The target is an H-NS histone family protein from Acinetobacter baumannii.

Target sequence: MSLDAAKEQVQELSINDLLDLQLFIDEVIQVKKDEAINDAIKPLQELADKLHISLDEILGKNKPKRSGGRTPKSELKVTHRSKTNPELVWSGRGNRPKWLRDELEKGANLDDFKV

Starting antibody Fv, with heavy (H:) and light (L:) chains numbered sequentially and target residues left unprefixed: VH: QVQLTESGPGLVAPSQSLSITCTVSGFSLTDSPVHWVRQPPGKGLEWLVVISGPDNTSYNSALKSRLSISKDNSKSQVFLKMNSLQTDDTAMYYCARLYGPGYWGQGTTLTVSS VL: DIELTQSPATLSVTPGDSVSLSCRASQSVDNRLHWYQQKSHESPRLLIKYASSLESGIPSRFSGSGSGTDFTLSINSVETEDFGMYFCQQQLKYPRTFGGGTKLEIK

The predicted pose of the binder on its target:
């Protein structure tokens, strides 16, 4: 169906049907954009992993921060800790850090690291 | 008329993989996106992933390394897989059409326990 | 990710009262903000789409307002069937995010 044919048929719809169609179009556009962005980023993330640096470093975003740019450790709640490097921690919230993801892929259980 | 129904294993051990099926009726999977959303006991809703009619997908970035979604349009089924399960994956898992009009399945409970 | 903050966490009311629930977004979501109701032991149900448009089959005592970052769900003359959890959800960006919810309970 051509865009011009679609435009003709859309004008025949009720207001409620137009609102539902708008929701559908918004969803489809957003899914398509997100997939395209993730596909474009994937090879850069693989390179970052191979070089053991962050994706932000590859993109040039991770410039040296002023001293106030660090999160105070005393304000973080630690629920999980590495057994081999005690400075590797996780709050139990958000993305699992790479050290933890690597351990879980090797067959460790999440509970093995609870503090 | 529109109905979504989840089916899954119920209880799994840590480090195993989850596979849940959503069976839909009353609409075609080629027409509407289907989402997966989970809810830990007594907690709020966490969006996981969507698959659209033409098979475009978007994943929750926090879980993307462990999730995959697929579907079979002819069987009216959507499949969710999640690897490396841990106790914090314990939740009610819903498949849903979120909008226009919105319909949710009844959910299927997953418990991850030794 | 767009964070949605709902307040209050709990509302205790008597049937017949009118109430307002707040949802605040960490960045503008224009009108792409939806409201869901979840009663005990039930799946969520869509109430309001696009901030203010009532979903089909939802009683007219429910209404929504707001745009950008500040949104309100209003229930005029609460009925006993309205008690439960209420969530806002944004459709501006992936990942989709939900608010933490407001519990509406009987006083």

Every structure and effect described here comes from a computer prediction, not a measurement.

The first step pairs H:T57V in CDR-H2 with H:Y99P in CDR-H3. The starting antibody has no reliable placement on the target, so neither old residue has known contacts. Once both mutations are in, predicted affinity is lower. The placement stays uncertain, leaving no contacts to explain why.

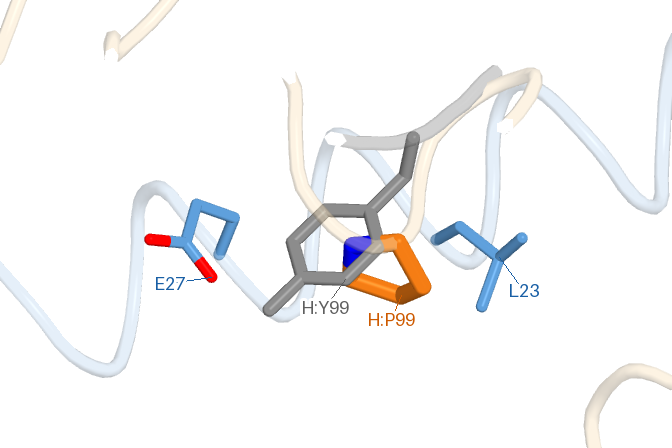
H:Y99P near Leu23 and Glu27, with the old side chain in gray, the new one in orange and target residues in blue. Dashes in these pictures mark polar contacts in a single prediction; a bond that most other predictions lack is treated as absent in the text.

Next, H:N56S and H:S58G shrink two CDR-H2 residues, again without known partners. Introduced into the starting antibody, they are about neutral for predicted binding. No dependable pose emerges, and they are set aside.

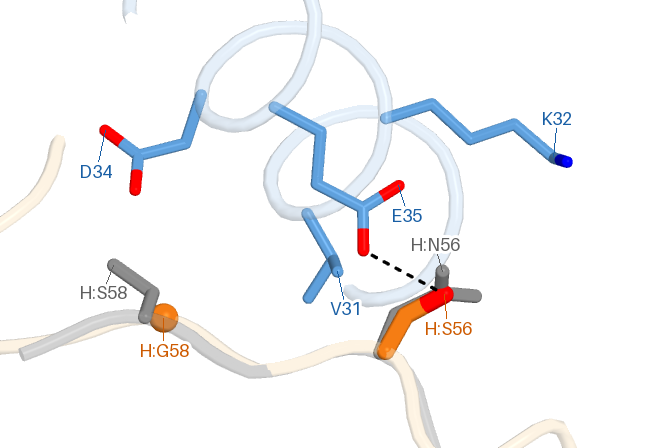
H:N56S and H:S58G near Val31, Lys32, Asp34 and Glu35.

H:D31S removes a charge from CDR-H1 while H:N56Y adds a ring to CDR-H2, both at positions with no established contacts. Binding holds roughly steady, per the model. H:Tyr56 rests against Val31 and H:Ser31 grazes Phe24, but these contacts bring no clear gain, so the starting sequence stays.

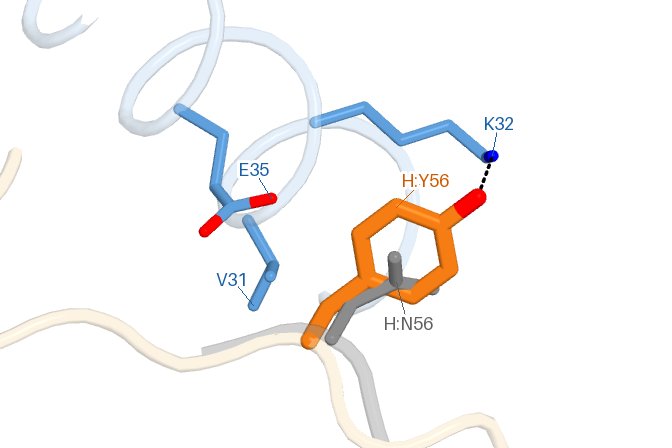
H:N56Y beside Val31, Lys32 and Glu35.

H:T57Y and H:G100L add bulk to CDR-H2 and CDR-H3, where the old residues have no known partners. With both in the sequence, affinity is expected to be lower. The pose remains too uncertain to suggest a cause.

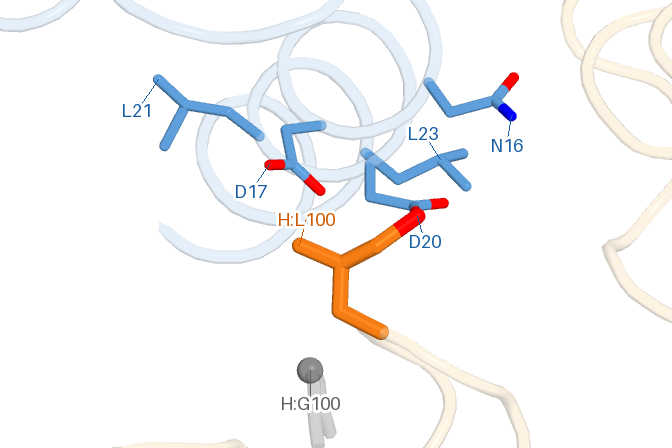
H:G100L near Asn16, Asp17, Asp20, Leu21 and Leu23.

The next step combines H:P33L in CDR-H1 with L:R96Y in CDR-L3, replacing two more residues that cannot be placed on the target. The pair is a large improvement for predicted binding and makes this the best design so far. The antibody now settles on a target helix, with H:Leu33 against Phe24 and Glu27, and L:Tyr96 brushing Glu27 and Gln30. Leucine plausibly supplies a nonpolar partner for the phenylalanine ring, though the two mutations share the credit.

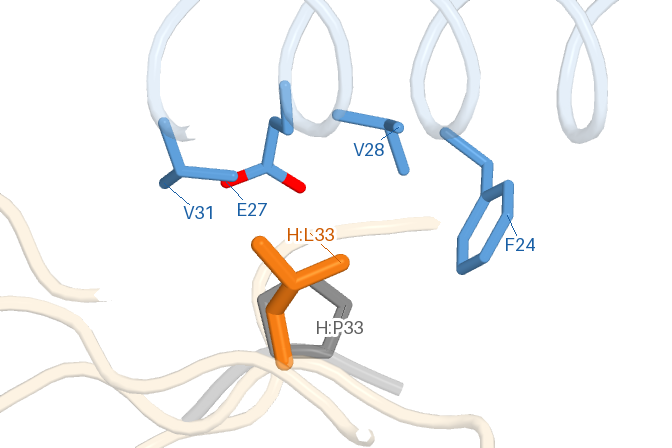
H:P33L among Phe24, Glu27, Val28 and Val31, with the old binder laid onto the new pose.

H:L33A trims the leucine lying against Phe24 and Glu27, while L:L92V shortens a CDR-L3 residue that only skims Gln30. Modelled binding drops sharply. The reliable pose disappears, perhaps because alanine is too short to cover Phe24, although the valine may also contribute.

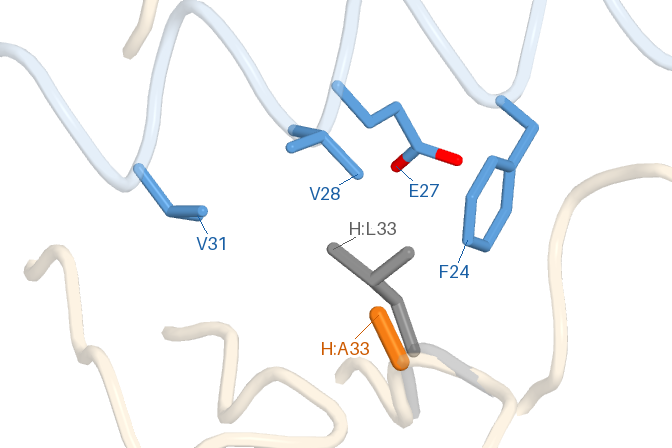
H:L33A near Phe24, Glu27, Val28 and Val31, with the variant laid onto the earlier design's pose.

H:L33P restores proline at that same Phe24 and Glu27 contact, and H:N56S shortens an asparagine resting on Val31 and Glu35. Once these are in, predicted affinity is lower. The pose shifts: H:Ser56 keeps Val31 and hydrogen-bonds to Glu35, while H:Pro33 keeps Phe24 but loses Glu27. Like the alanine result, this suggests that leucine's reach matters.

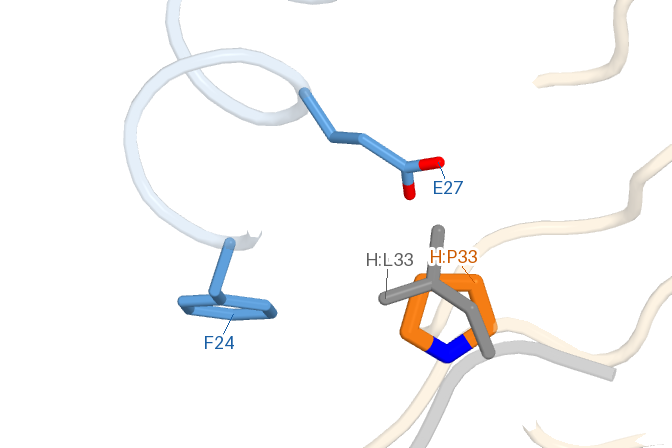
H:L33P beside Phe24 and Glu27, with the old binder laid onto the new pose.

Two CDR-H3 mutations follow. H:Y99G removes a ring lying against Leu23 and Phe24, and H:P101G replaces a proline that just reaches Asp20. Together they are an improvement for computed binding, and both join the best design so far.

H:Gly99 only grazes Leu23 and Glu27, and H:Gly101 has no lasting contact. The antibody shifts, giving up the contacts of H:Asn56 with Glu35 and L:Tyr94 with Val31. Its framework now meets the target's C-terminal region, with H:Gln86 against Leu110 and the H:Ser84 backbone hydrogen-bonded to the target's Arg96, though H:Arg66 comes close to that like charge. A slimmer, more flexible loop may permit this new seating.

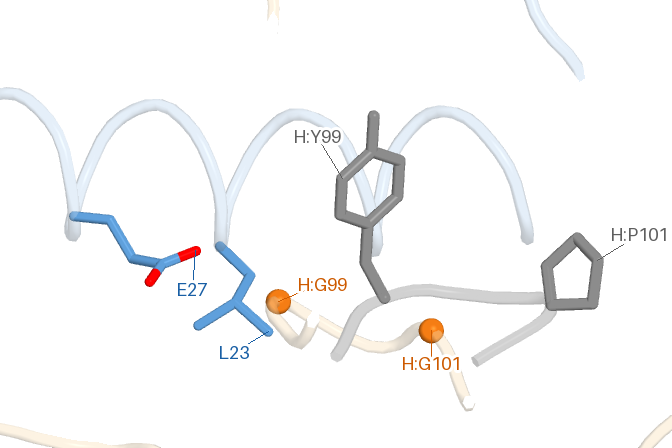
H:Y99G and H:P101G with Leu23 and Glu27, the old binder laid onto the new pose.

H:N56I makes the asparagine on Val31 hydrophobic, and L:S53T enlarges a CDR-L2 serine with no stable partner. Binding drops, per the model. H:Ile56 reaches both Val31 and Glu35, L:Thr53 skims Leu19, and L:Tyr94 regains Val31. However, hydrogen bonds from H:Lys64 to Asn38 and the L:Tyr94 backbone to Gln30 are lost, as is L:Arg32's contact with Leu23. Those losses may outweigh the extra packing.

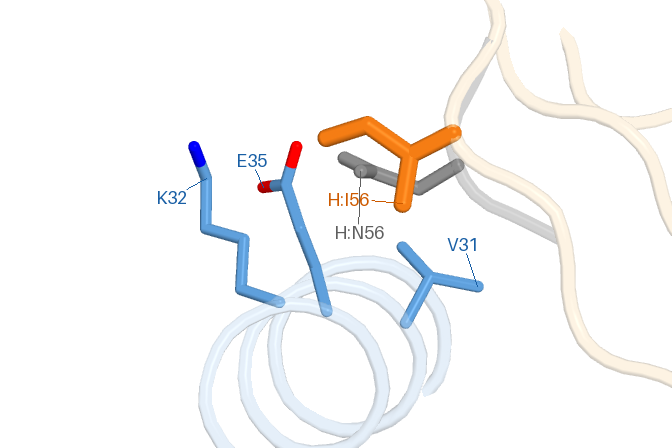
H:N56I beside Val31, Lys32 and Glu35.

H:N56I is tried again at the Val31 contact, now with H:P54D at a CDR-H2 position clear of the target. With both in the sequence, affinity is predicted to be lower. H:Asp54 finds no partner, and H:Ile56 again spans Val31 and Glu35. Contacts reshuffle elsewhere, including the loss of L:Tyr50's hydrogen bond to the Leu19 backbone. Isoleucine may be a poor match beside a charged glutamate.

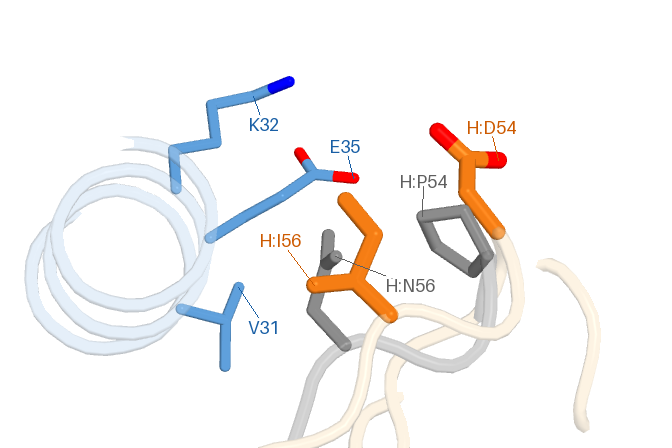
H:N56I and H:P54D, with Val31, Lys32 and Glu35.

H:S58A removes a hydroxyl that hydrogen-bonds to Asp34, and H:G100D puts an acid where glycine lightly meets Asp20 and Leu23. The pair is a major setback for predicted binding. The antibody adopts a different pose, with H:Ala58 grazing Leu23 and H:Asp100 near the like-charged Glu35. Losing the hydrogen bond and pushing a negative charge toward an acidic helix are both plausible causes.

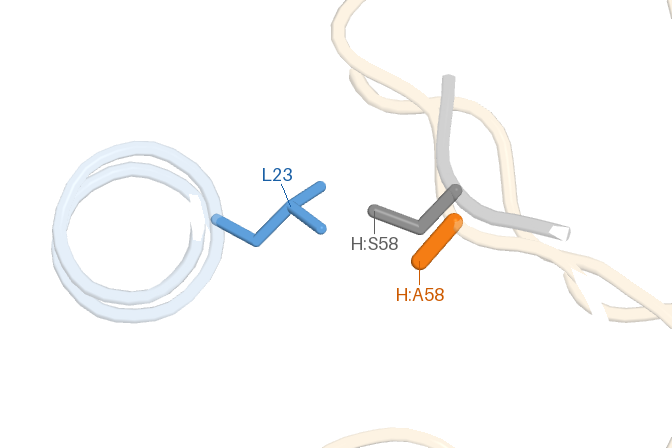
H:S58A near Leu23, with the old binder laid onto the new pose.

H:N56I, on Val31, now accompanies L:L92E, which replaces a leucine whose backbone hydrogen-bonds to Gln30. Modelled binding drops. H:Ile56 covers Val31 and Glu35 as before, L:Glu92 merely brushes Gln30, and L:Tyr50 trades hydrogen bonds to the Leu19 and Asp20 backbones for one to the Leu23 backbone. Isoleucine has now fared worse with three different partners, making it the likely common cause.

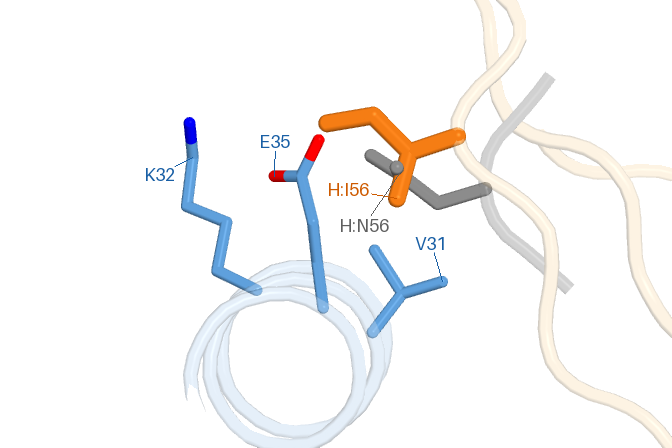
H:N56I with Val31, Lys32 and Glu35.

The next step pairs L:L92E, at that Gln30 backbone contact, with H:L98G, which removes a CDR-H3 side chain that has no steady partner. Once both are in, predicted affinity is higher, and this becomes the best design so far.

The new residues do little directly: H:Gly98 skims Glu27, and L:Glu92 skims Gln30. Elsewhere, H:Leu33 gains Val28, H:Asn56 regains Glu35 and the H:Thr57 backbone hydrogen-bonds to Glu35, while a few contacts, including H:Lys64 with Asn38, are lost. Removing bulk may let the heavy chain settle along the helix, though neither mutation is tested alone.

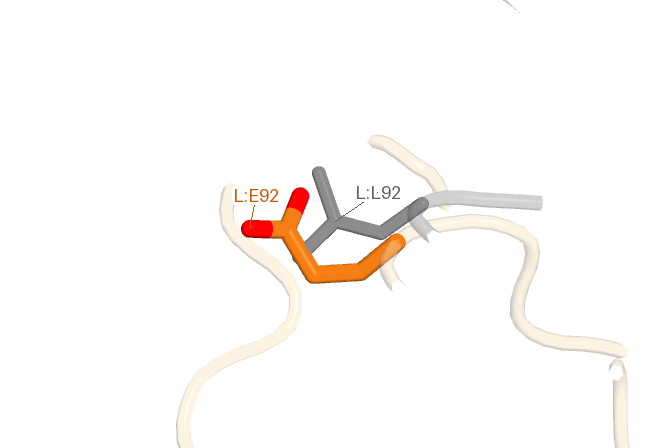
L:L92E, with the old binder laid onto the new pose and no target residue close enough to draw.

H:D31R and L:S53K place positive charges at positions that only graze Phe24 and Leu19, respectively. They are about neutral for computed binding and are not kept. H:Arg31 still just reaches Phe24, and L:Lys53 has no lasting contact. Neither finds an acidic partner, which probably explains the lack of benefit.

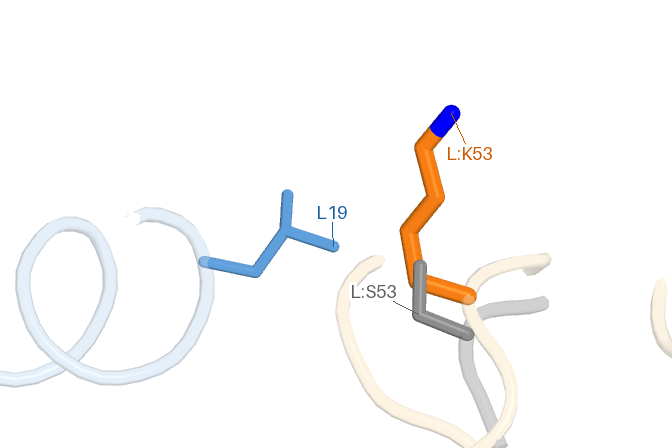
L:S53K near Leu19.

H:G100P replaces a glycine that forms a backbone-to-backbone hydrogen bond with Asp20. Alongside it, L:Y94M replaces a CDR-L3 tyrosine that lies across Gln30, Val31 and Asp34 and hydrogen-bonds to the Val31 backbone. Binding falls steeply, per the model. H:Pro100 rests on Asp20 and L:Met94 on Gln30 and Val31, but both hydrogen bonds are gone. Proline has no backbone NH and methionine no hydroxyl, so either could account for the fall.

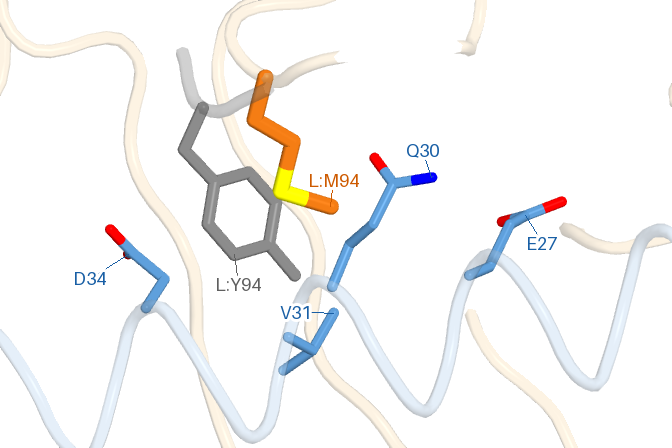
L:Y94M among Glu27, Gln30, Val31 and Asp34.

H:N56A trims the asparagine on Val31 and Glu35, and H:G100A adds a methyl to the glycine bonded to Asp20. With both in the sequence, expected affinity is much lower. H:Ala56 keeps its two partners, but H:Ala100 only brushes Asp20 and Leu23, without the hydrogen bond. The H:Leu33 contact with Val28 and the H:Thr57 bond to Glu35 also go. Even a methyl may be too much at H:100, where every replacement has come in a variant predicted to bind worse.

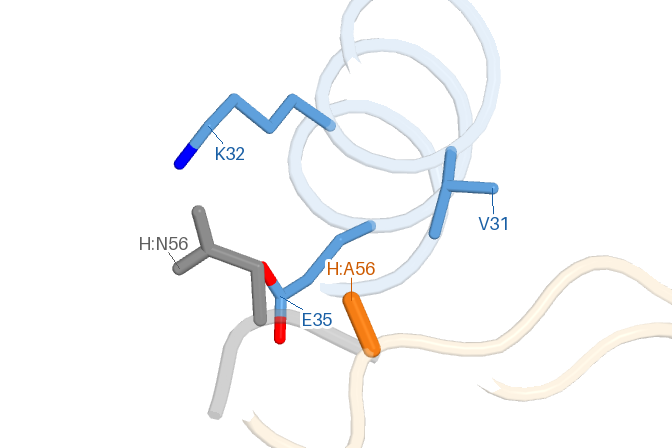
H:N56A beside Val31, Lys32 and Glu35.

H:G98T and L:E92T put threonines at positions that lightly meet Glu27 and Gln30, respectively. The pair is a setback for predicted binding. L:Thr92 has no stable contact. H:Thr98 does hydrogen-bond to Glu27, but the H:Gly99 backbone loses its own bond to that residue, and H:Leu33 and H:Thr57 let go of Val28 and Glu35. As with leucine, a side chain at H:98 may hinder the heavy chain's fit.

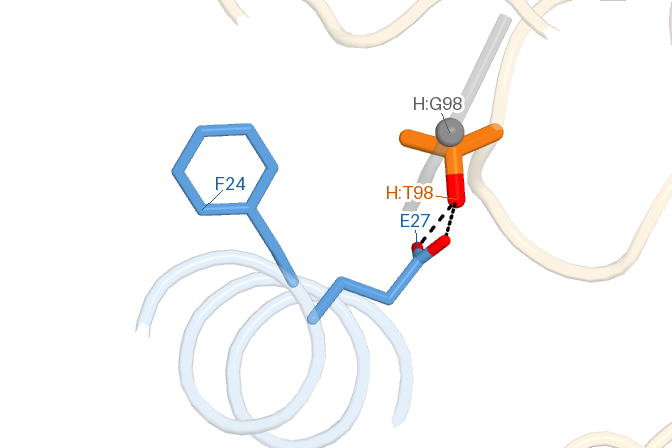
H:G98T beside Phe24 and Glu27.

The best design overall carries H:P33L, H:L98G, H:Y99G, H:P101G, L:L92E and L:R96Y. It is predicted to bind far better than the starting antibody, with moderate confidence in the interface.

Its sequence: VH: QVQLTESGPGLVAPSQSLSITCTVSGFSLTDSLVHWVRQPPGKGLEWLVVISGPDNTSYNSALKSRLSISKDNSKSQVFLKMNSLQTDDTAMYYCARGGGGGYWGQGTTLTVSS VL: DIELTQSPATLSVTPGDSVSLSCRASQSVDNRLHWYQQKSHESPRLLIKYASSLESGIPSRFSGSGSGTDFTLSINSVETEDFGMYFCQQQEKYPYTFGGGTKLEIK

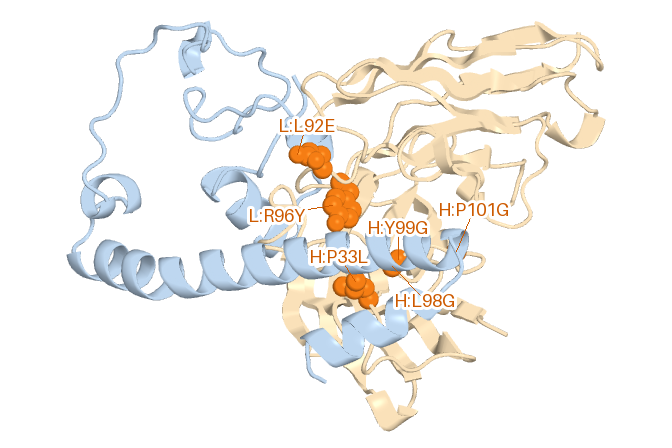
The whole final complex, with the target in pale blue, the binder in pale orange and side chains that differ from the start as orange spheres.

The predictions favor a binder that follows the target helix from Leu19 to Glu35, covering its nonpolar residues and hydrogen-bonding to the polar ones between them. That means leucine at H:33 over Phe24, Glu27 and Val28, and tyrosines at L:50 for Gln22, Leu23 and Asp26, at L:94 for Gln30, Val31 and Asp34, and at L:96 for Gln30. They also favor glycines from H:98 to H:101, whose backbone bonds to Asp20 and Glu27, and the polar H:Asn56 and H:Ser58 facing Glu35 and Asp34.

In the final model, H:His35 and L:Gln91 hydrogen-bond to Glu27, while L:Arg32 and L:Lys49 form salt bridges with Asp26 and Asp20. The heavy framework adds a second patch, with H:Asp88 paired to the target's Arg96 and H:Gln86 against Leu104 and Leu110. None of these residues is tested by mutation.

The predictions argue against shortening H:Leu33, placing isoleucine at H:56, restoring bulk to CDR-H3 (above all at H:100), and giving up existing hydrogen bonds for extra packing. Since the mutations all come in pairs, each of these preferences remains an inference.